An arginine on one of the helices of ribosomal RNA small subunit methyltransferase B, from Gammaproteobacteria, sat among several charged side chains, with an irregular stretch of loops nearby. This surface was the target for a 119-residue nanobody, which was altered one mutant at a time. All structures and binding effects here were computed and have not been tested by experiment.

Target sequence: MWLRVNAQQNSVENYRTLLAEIGILAETSPHPQALRLASPTSVQKLPHFSEGVVTVQDLSAQWAAALLEPQNDEWILDACAAPGGKTTHILELAPQAKVIALDVEAHRLKRVEENLARLNQQAIIVCGDATKPEQWLAEIGQSAVKFDRILLDAPCSATGVIRRHPDIKWLRQETDIAQLTTLQKIF

Starting nanobody: QVQLAETGGGLVQPGGARTLSCAASESIIDFYVVGWYRQAPGKPRELVAEINTLGKIYYGDSLKGRFTISRDNAANTVNLQMNNLAPEDTALYYCNAQPDEDSDEGQYWGQGTQVTVSS

The predicted pose of the binder on its target:
Amino acid sequence: MWLRVNAQQNSVENYRTLLAEIGILAETSPHPQALRLASPTSVQKLPHFSEGVVTVQDLSAQWAAALLEPQNDEWILDACAAPGGKTTHILELAPQAKVIALDVEAHRLKRVEENLARLNQQAIIVCGDATKPEQWLAEIGQSAVKFDRILLDAPCSATGVIRRHPDIKWLRQETDIAQLTTLQKIF
Amino acid sequence: QVQLAETGGGLVQPGGARTLSCAASESIIDFYVVGWYRQAPGKPRELVAEINTLGKIYYGDSLKGRFTISRDNAANTVNLQMNNLAPEDTALYYCNAQPDEDSDEGQYWGQGTQVTVSS
Repeated sequence: MWLRVNAQQNSVENYRTLLAEIGILAETSPHPQALRLASPTSVQKLPHFSEGVVTVQDLSAQWAAALLEPQNDEWILDACAAPGGKTTHILELAPQAKVIALDVEAHRLKRVEENLARLNQQAIIVCGDATKPEQWLAEIGQSAVKFDRILLDAPCSATGVIRRHPDIKWLRQETDIAQLTTLQKIF
Repeated sequence: QVQLAETGGGLVQPGGARTLSCAASESIIDFYVVGWYRQAPGKPRELVAEINTLGKIYYGDSLKGRFTISRDNAANTVNLQMNNLAPEDTALYYCNAQPDEDSDEGQYWGQGTQVTVSS
């Protein structure tokens, strides 16, 4: 079970000490925010979980936001946002980024809302098909937006679009979203 | 590897009730979003109900009030109580488990249990 420590609220080392005080053993990793628990643990037992100090997220998924290198004031698309781990991670790294959290399944976007609220973060949440940006960009009043960065972590498409895995280094352009940067190399 | 087994399907008269049970091969309740989906012939699969790792319940739009989801952490089961069943509730009902976080681990599906409401 992997955790991400919210760098805006605590250090990995301090949080590891909090875990040890209650008998929870954790190991560090090369990723500066990641901790691996020795045994799976209920989130209700994790210190300050409801306050957004920690998130449950696999190590491979934590590298996605790190590789994205998000910057404040950038427009960033998370094209397969549910359940929101990557959306919230982007906003931990760049709190002033303009993030659109997109997913095709509307009920799963409620989980993104819950995670944003828990971490005291804000993003634009939209339900839509990542291959049809004109439709959902218009619905949110952002038809002129050009994304600086796009995170596309398959499988998110209901249309059978070829999926990408974060550890697979190949590029695919899914839409006419023109201002792609680092993530074009991932999809 | 999570394995899911559904029980409790069968024939039901209109207005009747039925409880479906989903047993998991591993302790899943604290680590997965668990729930029930259904698929009627010729229709897309739809959410019936789910429980997240914090115990928050989400029902499908048309099903609230007739169906109740519950979990038993000691038995490692997720149950669906269905009341006042109608012919439109006839479907194959699936148990689902999925990570509550971003994970390379995909979703797990049971094989499904048929509920048929006689017309």

Numbering ran sequentially along each chain, with no antibody scheme. The arginine was the target's R111, and the nanobody met it with V33 from CDR1, E50 from CDR2 and D100 from CDR3.

The first mutant carried E101P in CDR3, where the glutamate had packed against the target's V56 and Q57. Set against the starting design, it was a weaker predicted binder and could not be docked with confidence. Proline restricts the backbone and has no amide hydrogen, so it may have distorted the loop.

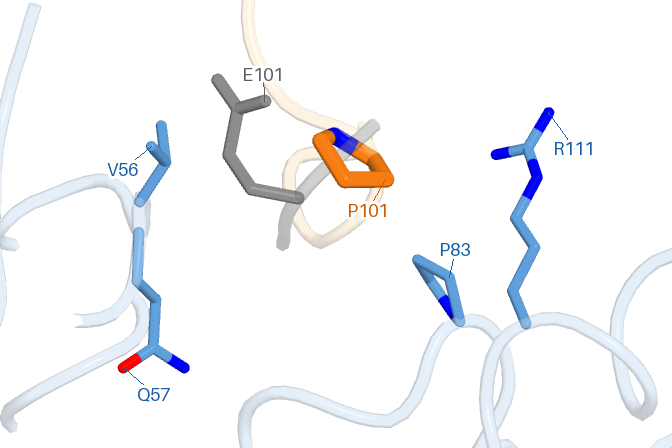
E101P near the target's V56, Q57, P83 and R111, with the old side chain gray, the new one orange and target residues blue. Each close-up shows one of several predicted models, with close polar atoms joined by dashes; the text follows the consensus of the predictions, so the two can differ.

T53F replaced a CDR2 threonine that only grazed the target's V43 and Q44. The computed effect on binding was a reduction, and no reliable pose emerged. Perhaps there was too little room for an aromatic ring.

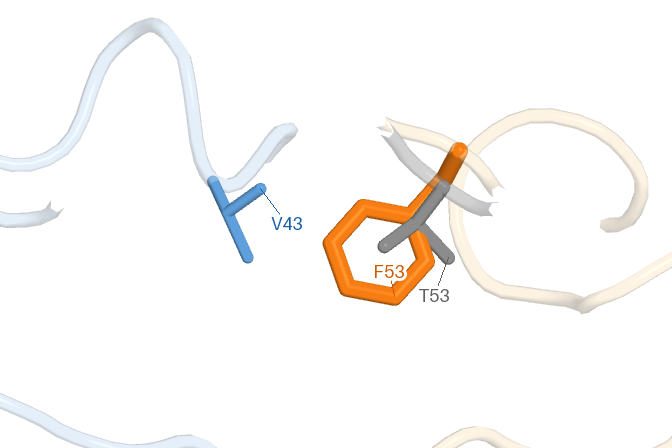
T53F beside the target's V43.

The next mutant combined V33Q, D100E and S103K. V33 had packed on the target's R111, D100 had formed a salt bridge with it, and S103 had brushed the target's D58. Predicted binding deteriorated, and the placement of the nanobody became uncertain. Lengthening two side chains around R111 might have crowded it, but no single substitution could be blamed.

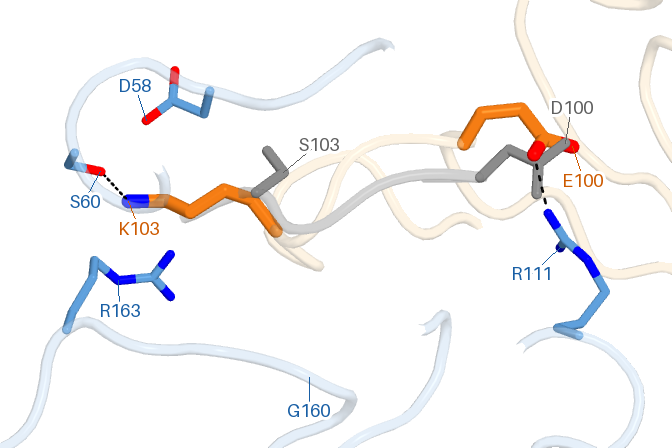
S103K and D100E with the target's D58, S60 and R111.

D102L altered a well-connected CDR3 residue. The aspartate had formed a salt bridge with the target's K86 and hydrogen bonds to its Q57 and to the backbone at D58, G85 and K86. The mutant was predicted to underperform the starting design and had no dependable pose. Leucine probably put hydrophobic bulk against polar groups that it could not satisfy.

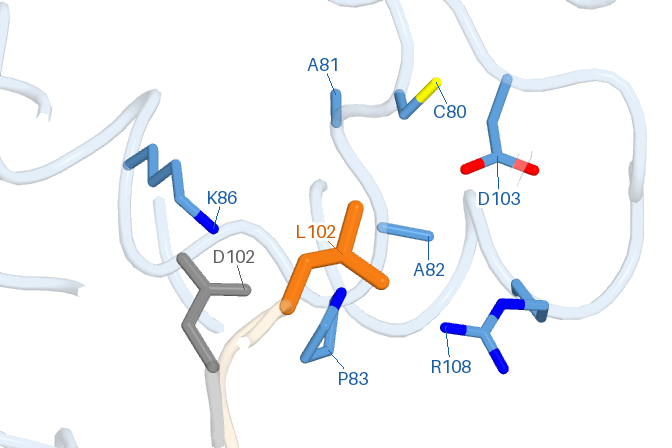
D102L near the target's A82, P83 and K86.

Q98N shortened a CDR3 side chain that had hydrogen-bonded to the target's R108. This variant was a weaker binder in the model, again without a trustworthy pose. Asparagine keeps the amide but lacks one methylene, so it may have fallen short of the arginine.

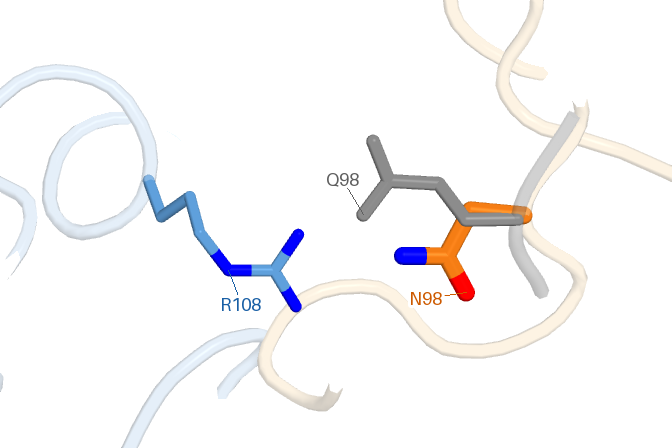
Q98N, laid onto the earlier design's pose, with the target's R108.

S103R put a long, basic side chain where serine had lightly touched the target's D58. The predicted effect was neutral, and the starting design remained the best so far. The arginine packed on D58 without forming a salt bridge, a reminder that opposite charges need suitable geometry to pair.

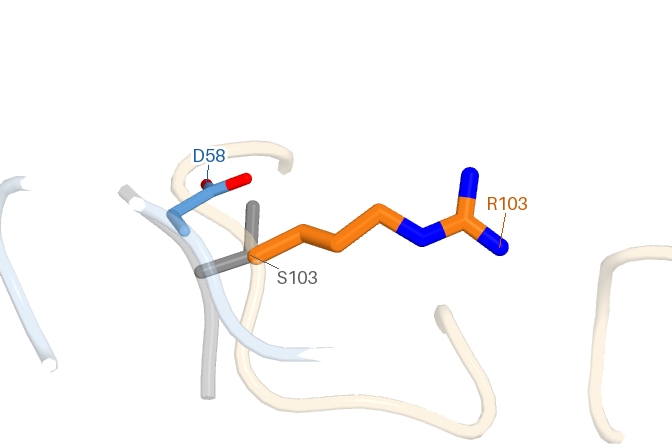
S103R beside the target's D58.

D100T replaced the CDR3 aspartate that paired with the target's R111. Modeled binding deteriorated, and the complex could not be confidently placed. Threonine is uncharged and branches close to the backbone, so either the missing salt bridge or a change in loop shape could have been responsible.

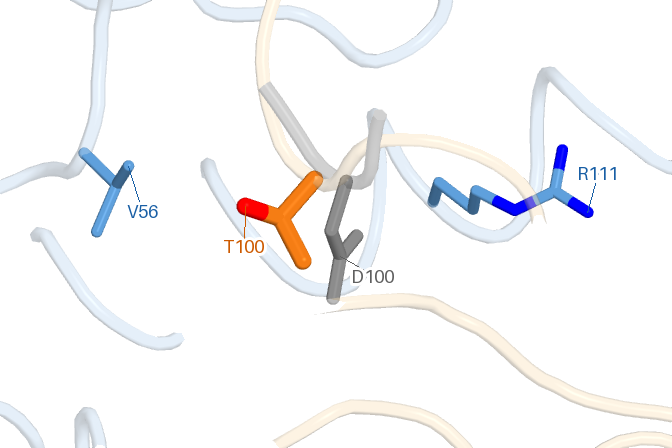
D100T with the target's V56 and R111.

N52Y, D100Q and D102G came together. N52 in CDR2 had hydrogen-bonded to the target's E114, while the two aspartates had formed the salt bridges to its R111 and K86. The mutant was predicted to perform like the starting design and was not kept. In a shifted pose, Y52 lay against the target's K110, R111 and E114, Q100 hydrogen-bonded to its N115, and G102 skimmed its P83. New contacts apparently offset the lost ones, so neither aspartate seemed indispensable in this combination.

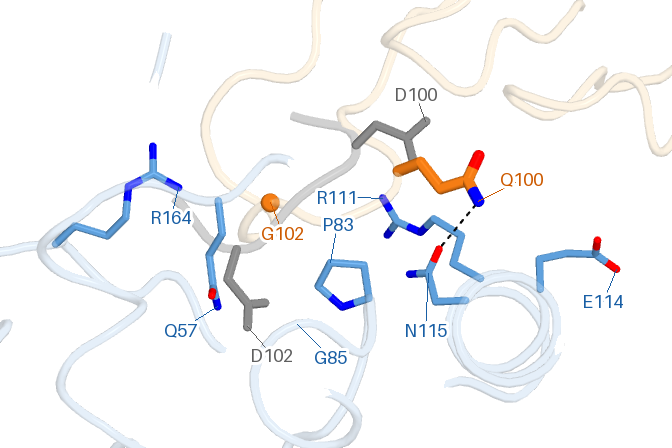
D102G and D100Q with the target's P83, G85, R111 and N115.

Another mutant joined K56N, S103H and D104H. K56 in CDR2 had formed a salt bridge with the target's E114, S103 had grazed its D58, and D104 had hydrogen-bonded to its D58 and S60. The variant was an equivalent predicted binder and was set aside. N56 hydrogen-bonded to E114, H103 found no lasting partner, and H104 only brushed D58 and S60. The original contacts may therefore have been worth little, unless opposing effects canceled.

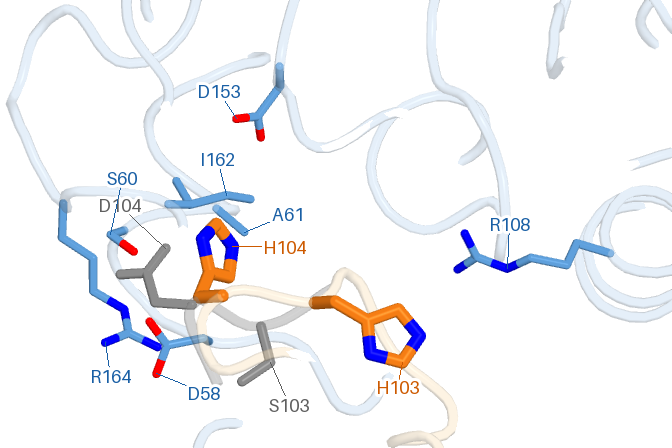
D104H and S103H near the target's D58, S60 and A61.

F31M changed a CDR1 phenylalanine that rested on the target's P40 and T41. The computed effect was neutral, so the substitution was not retained. Methionine packed on the same residues, suggesting that this contact did not require an aromatic ring.

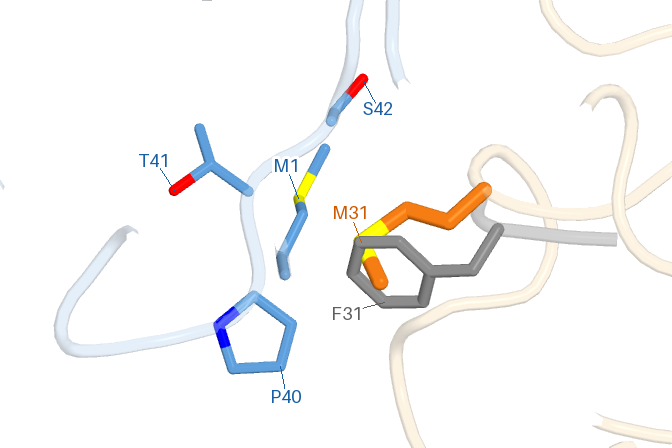
F31M with the target's M1, P40, T41 and S42.

K56G removed the lysine that had packed against the target's E114 and paired with its charge. Predicted binding improved over the starting design, and this mutant became the best design so far. Glycine made no steady contact, so the contacts did not explain the gain. An exposed salt bridge often contributes little, and glycine may have allowed CDR2 a more comfortable backbone shape.

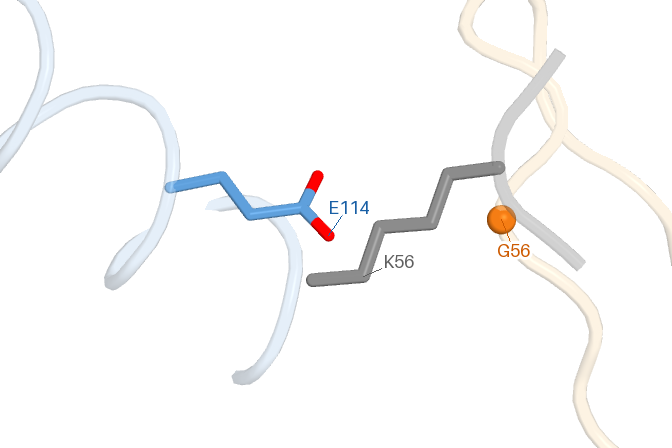
K56G beside the target's E114.

F31L, Q98E and P99R were added on top of K56G. F31 had packed on the target's M1, P40 and T41, Q98 had hydrogen-bonded to its R108, and P99 had no regular partner. The mutant was predicted to outperform the best design so far, and all three substitutions were carried forward. L31 still lay on P40 and T41, R99 just touched the target's R111, and E98 formed salt bridges with both R108 and R111. The pose shifted, with the nanobody's E50 engaging R111 as D100 let go. Glutamate offers the reach of glutamine plus a negative charge, a plausible fit for these arginines, although its contribution was not isolated.

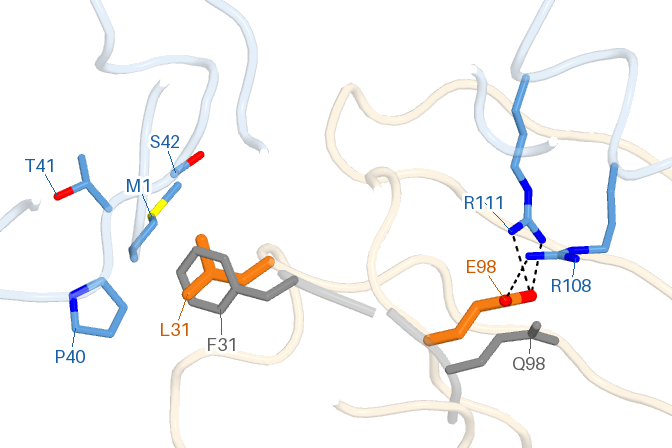
F31L and Q98E with the target's P40, T41, R108 and R111.

D104S replaced a CDR3 aspartate that made a backbone hydrogen bond with the target's D58 but also held a negative charge close to it. This variant was a stronger predicted binder and became the best design so far. Serine packed on D58, and the pose moved again: the nanobody's E101 gained a backbone hydrogen bond with the target's G85, while D102 lost its hydrogen bond to the target's Q57. Relief of charge repulsion was a likely cause. Histidine had brought no net gain here, but it is bulkier and was tried with other substitutions in an earlier pose.

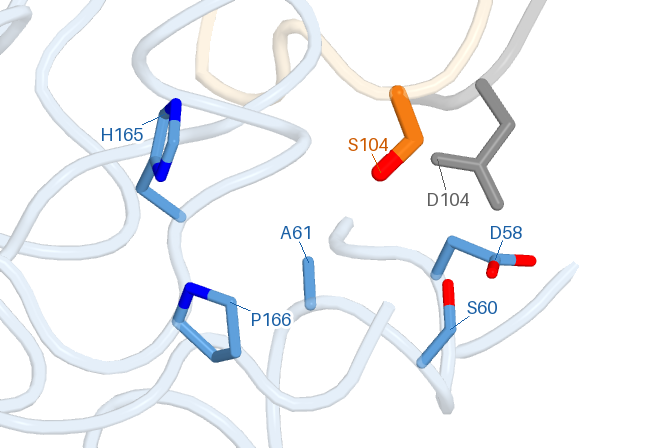
D104S near the target's D58, S60 and A61.

N52T, T53S and E101F were then combined. By now N52 only grazed the target's E114, and T53 made a backbone hydrogen bond with its Q44. E101 packed on the target's T55 and N115, formed a salt bridge with its R118 and bonded to G85 through the backbone. The predicted effect was an improvement, and the set was kept. T52 hydrogen-bonded to E114, while S53 had no steady contact. F101 preserved the G85 bond and packed against the target's V43, F49, V56 and N115, and the nanobody's I28 settled on the target's P40, T41 and S42. Burying a ring in a largely hydrophobic patch could have outweighed the lost salt bridge, though the credit belonged to the set.

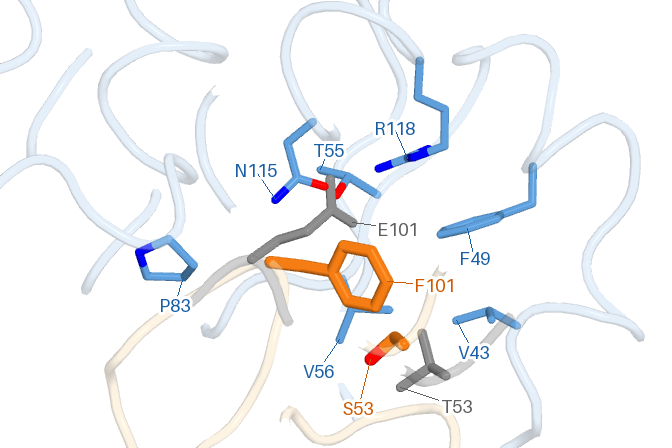
E101F and T53S with the target's V43, F49, V56 and N115.

V33Q was next tried alone, replacing the CDR1 valine that packed on the target's R111. Predicted binding deteriorated versus the best design so far. Glutamine kept the packing and added a hydrogen bond to R111, while the nanobody's L54 lost contact with the target's R118. An extra hydrogen bond need not help: a longer, polar side chain may have cost more to order and strip of water than it returned.

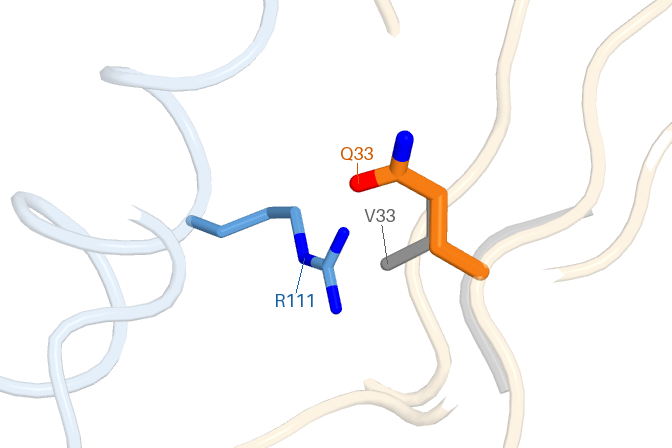
V33Q against the target's R111.

G56K, F101E and S104D restored three starting residues. G56 had by now formed a backbone hydrogen bond with the target's E114, F101 had occupied the hydrophobic patch, and S104 had lightly touched the target's D58. The mutant was predicted to underperform the best design so far by a wide margin. K56, E101 and D104 formed salt bridges with the target's E114, R118 and K86, respectively, but D104 also sat near its negatively charged D153. The nanobody's E50 lost contact with the target's H107, and T52 lost its hydrogen bond to E114. The salt bridges apparently could not repay these losses and the missing aromatic packing.

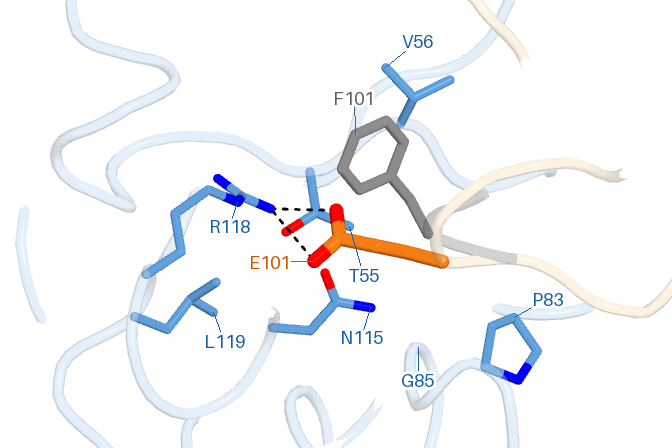
F101E with the target's T55, G85, N115 and R118.

L54F, F101L and D102K were made together. L54 in CDR2 had packed on the target's E114 and R118, F101 had lain against its V43, F49 and V56, and D102 had touched its Q57 and hydrogen-bonded to the backbone of its D58. The variant was a far weaker predicted binder than the best design so far. F54 added contact with F49, but L101 moved to the target's T55, P83 and G85 and lacked the backbone bond. K102 merely packed on the target's D153, and the nanobody's E50 again lost the target's H107. CDR3 had probably lost its anchorage, though the three effects could not be separated.

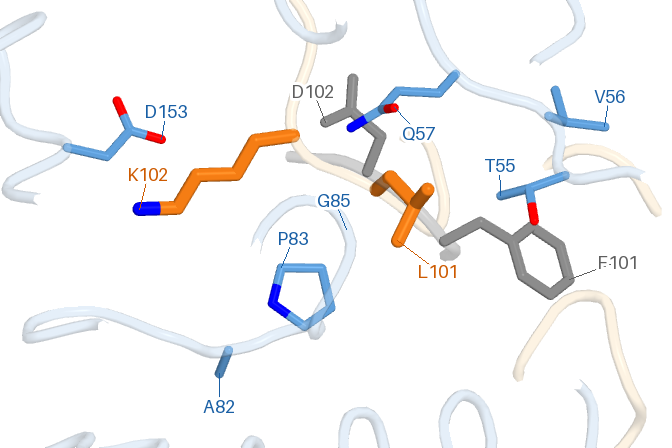
F101L and D102K with the target's T55, P83, G85 and D153.

The best design overall carried F31L, N52T, T53S, K56G, Q98E, P99R, E101F and D104S. It was predicted to bind far better than the starting nanobody, with a confidently modeled interface.

Final nanobody: QVQLAETGGGLVQPGGARTLSCAASESIIDLYVVGWYRQAPGKPRELVAEITSLGGIYYGDSLKGRFTISRDNAANTVNLQMNNLAPEDTALYYCNAERDFDSSEGQYWGQGTQVTVSS

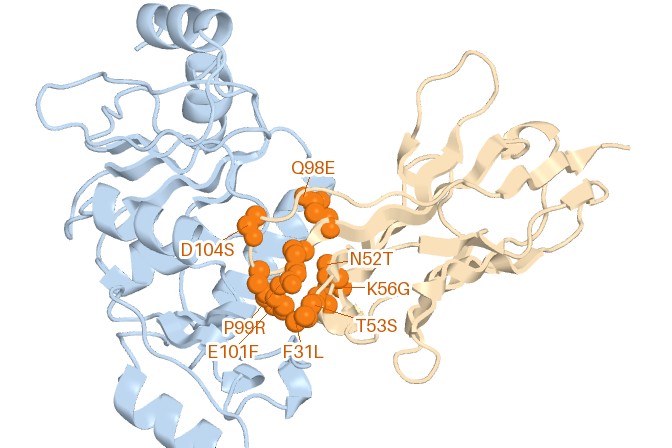
The final complex, with the target pale blue, the nanobody pale orange and the side chains that differ from the start as orange spheres.

The predictions favored a binder that met the target's R108 and R111 with glutamates at positions 50 and 98 and a compact valine at 33. They also favored phenylalanine at 101, covering the target's V43, F49 and V56 while its backbone bonded to G85, although this substitution was never tested alone. Near the target's E114, the preferred residues were threonine at 52, leucine at 54 and glycine at 56. Near its D58, they were aspartate at 102 and a small, neutral serine at 104. The nanobody's I28, D30 and L31 covered the target's M1 and its P40 to S42 loop, while L47, E50 and Y58 lay against the target's H107.

The predictions argued against proline at 101, a bulky ring at 53, glutamine at 33, a shortened side chain at 98, leucine at 102 and a negative charge at 104. Threonine at 100 was disfavored in the starting pose, although the retained aspartate ended up close to the like charge of the target's E114. Even on this highly charged surface, the models favored well-placed charges and close packing over simply adding salt bridges.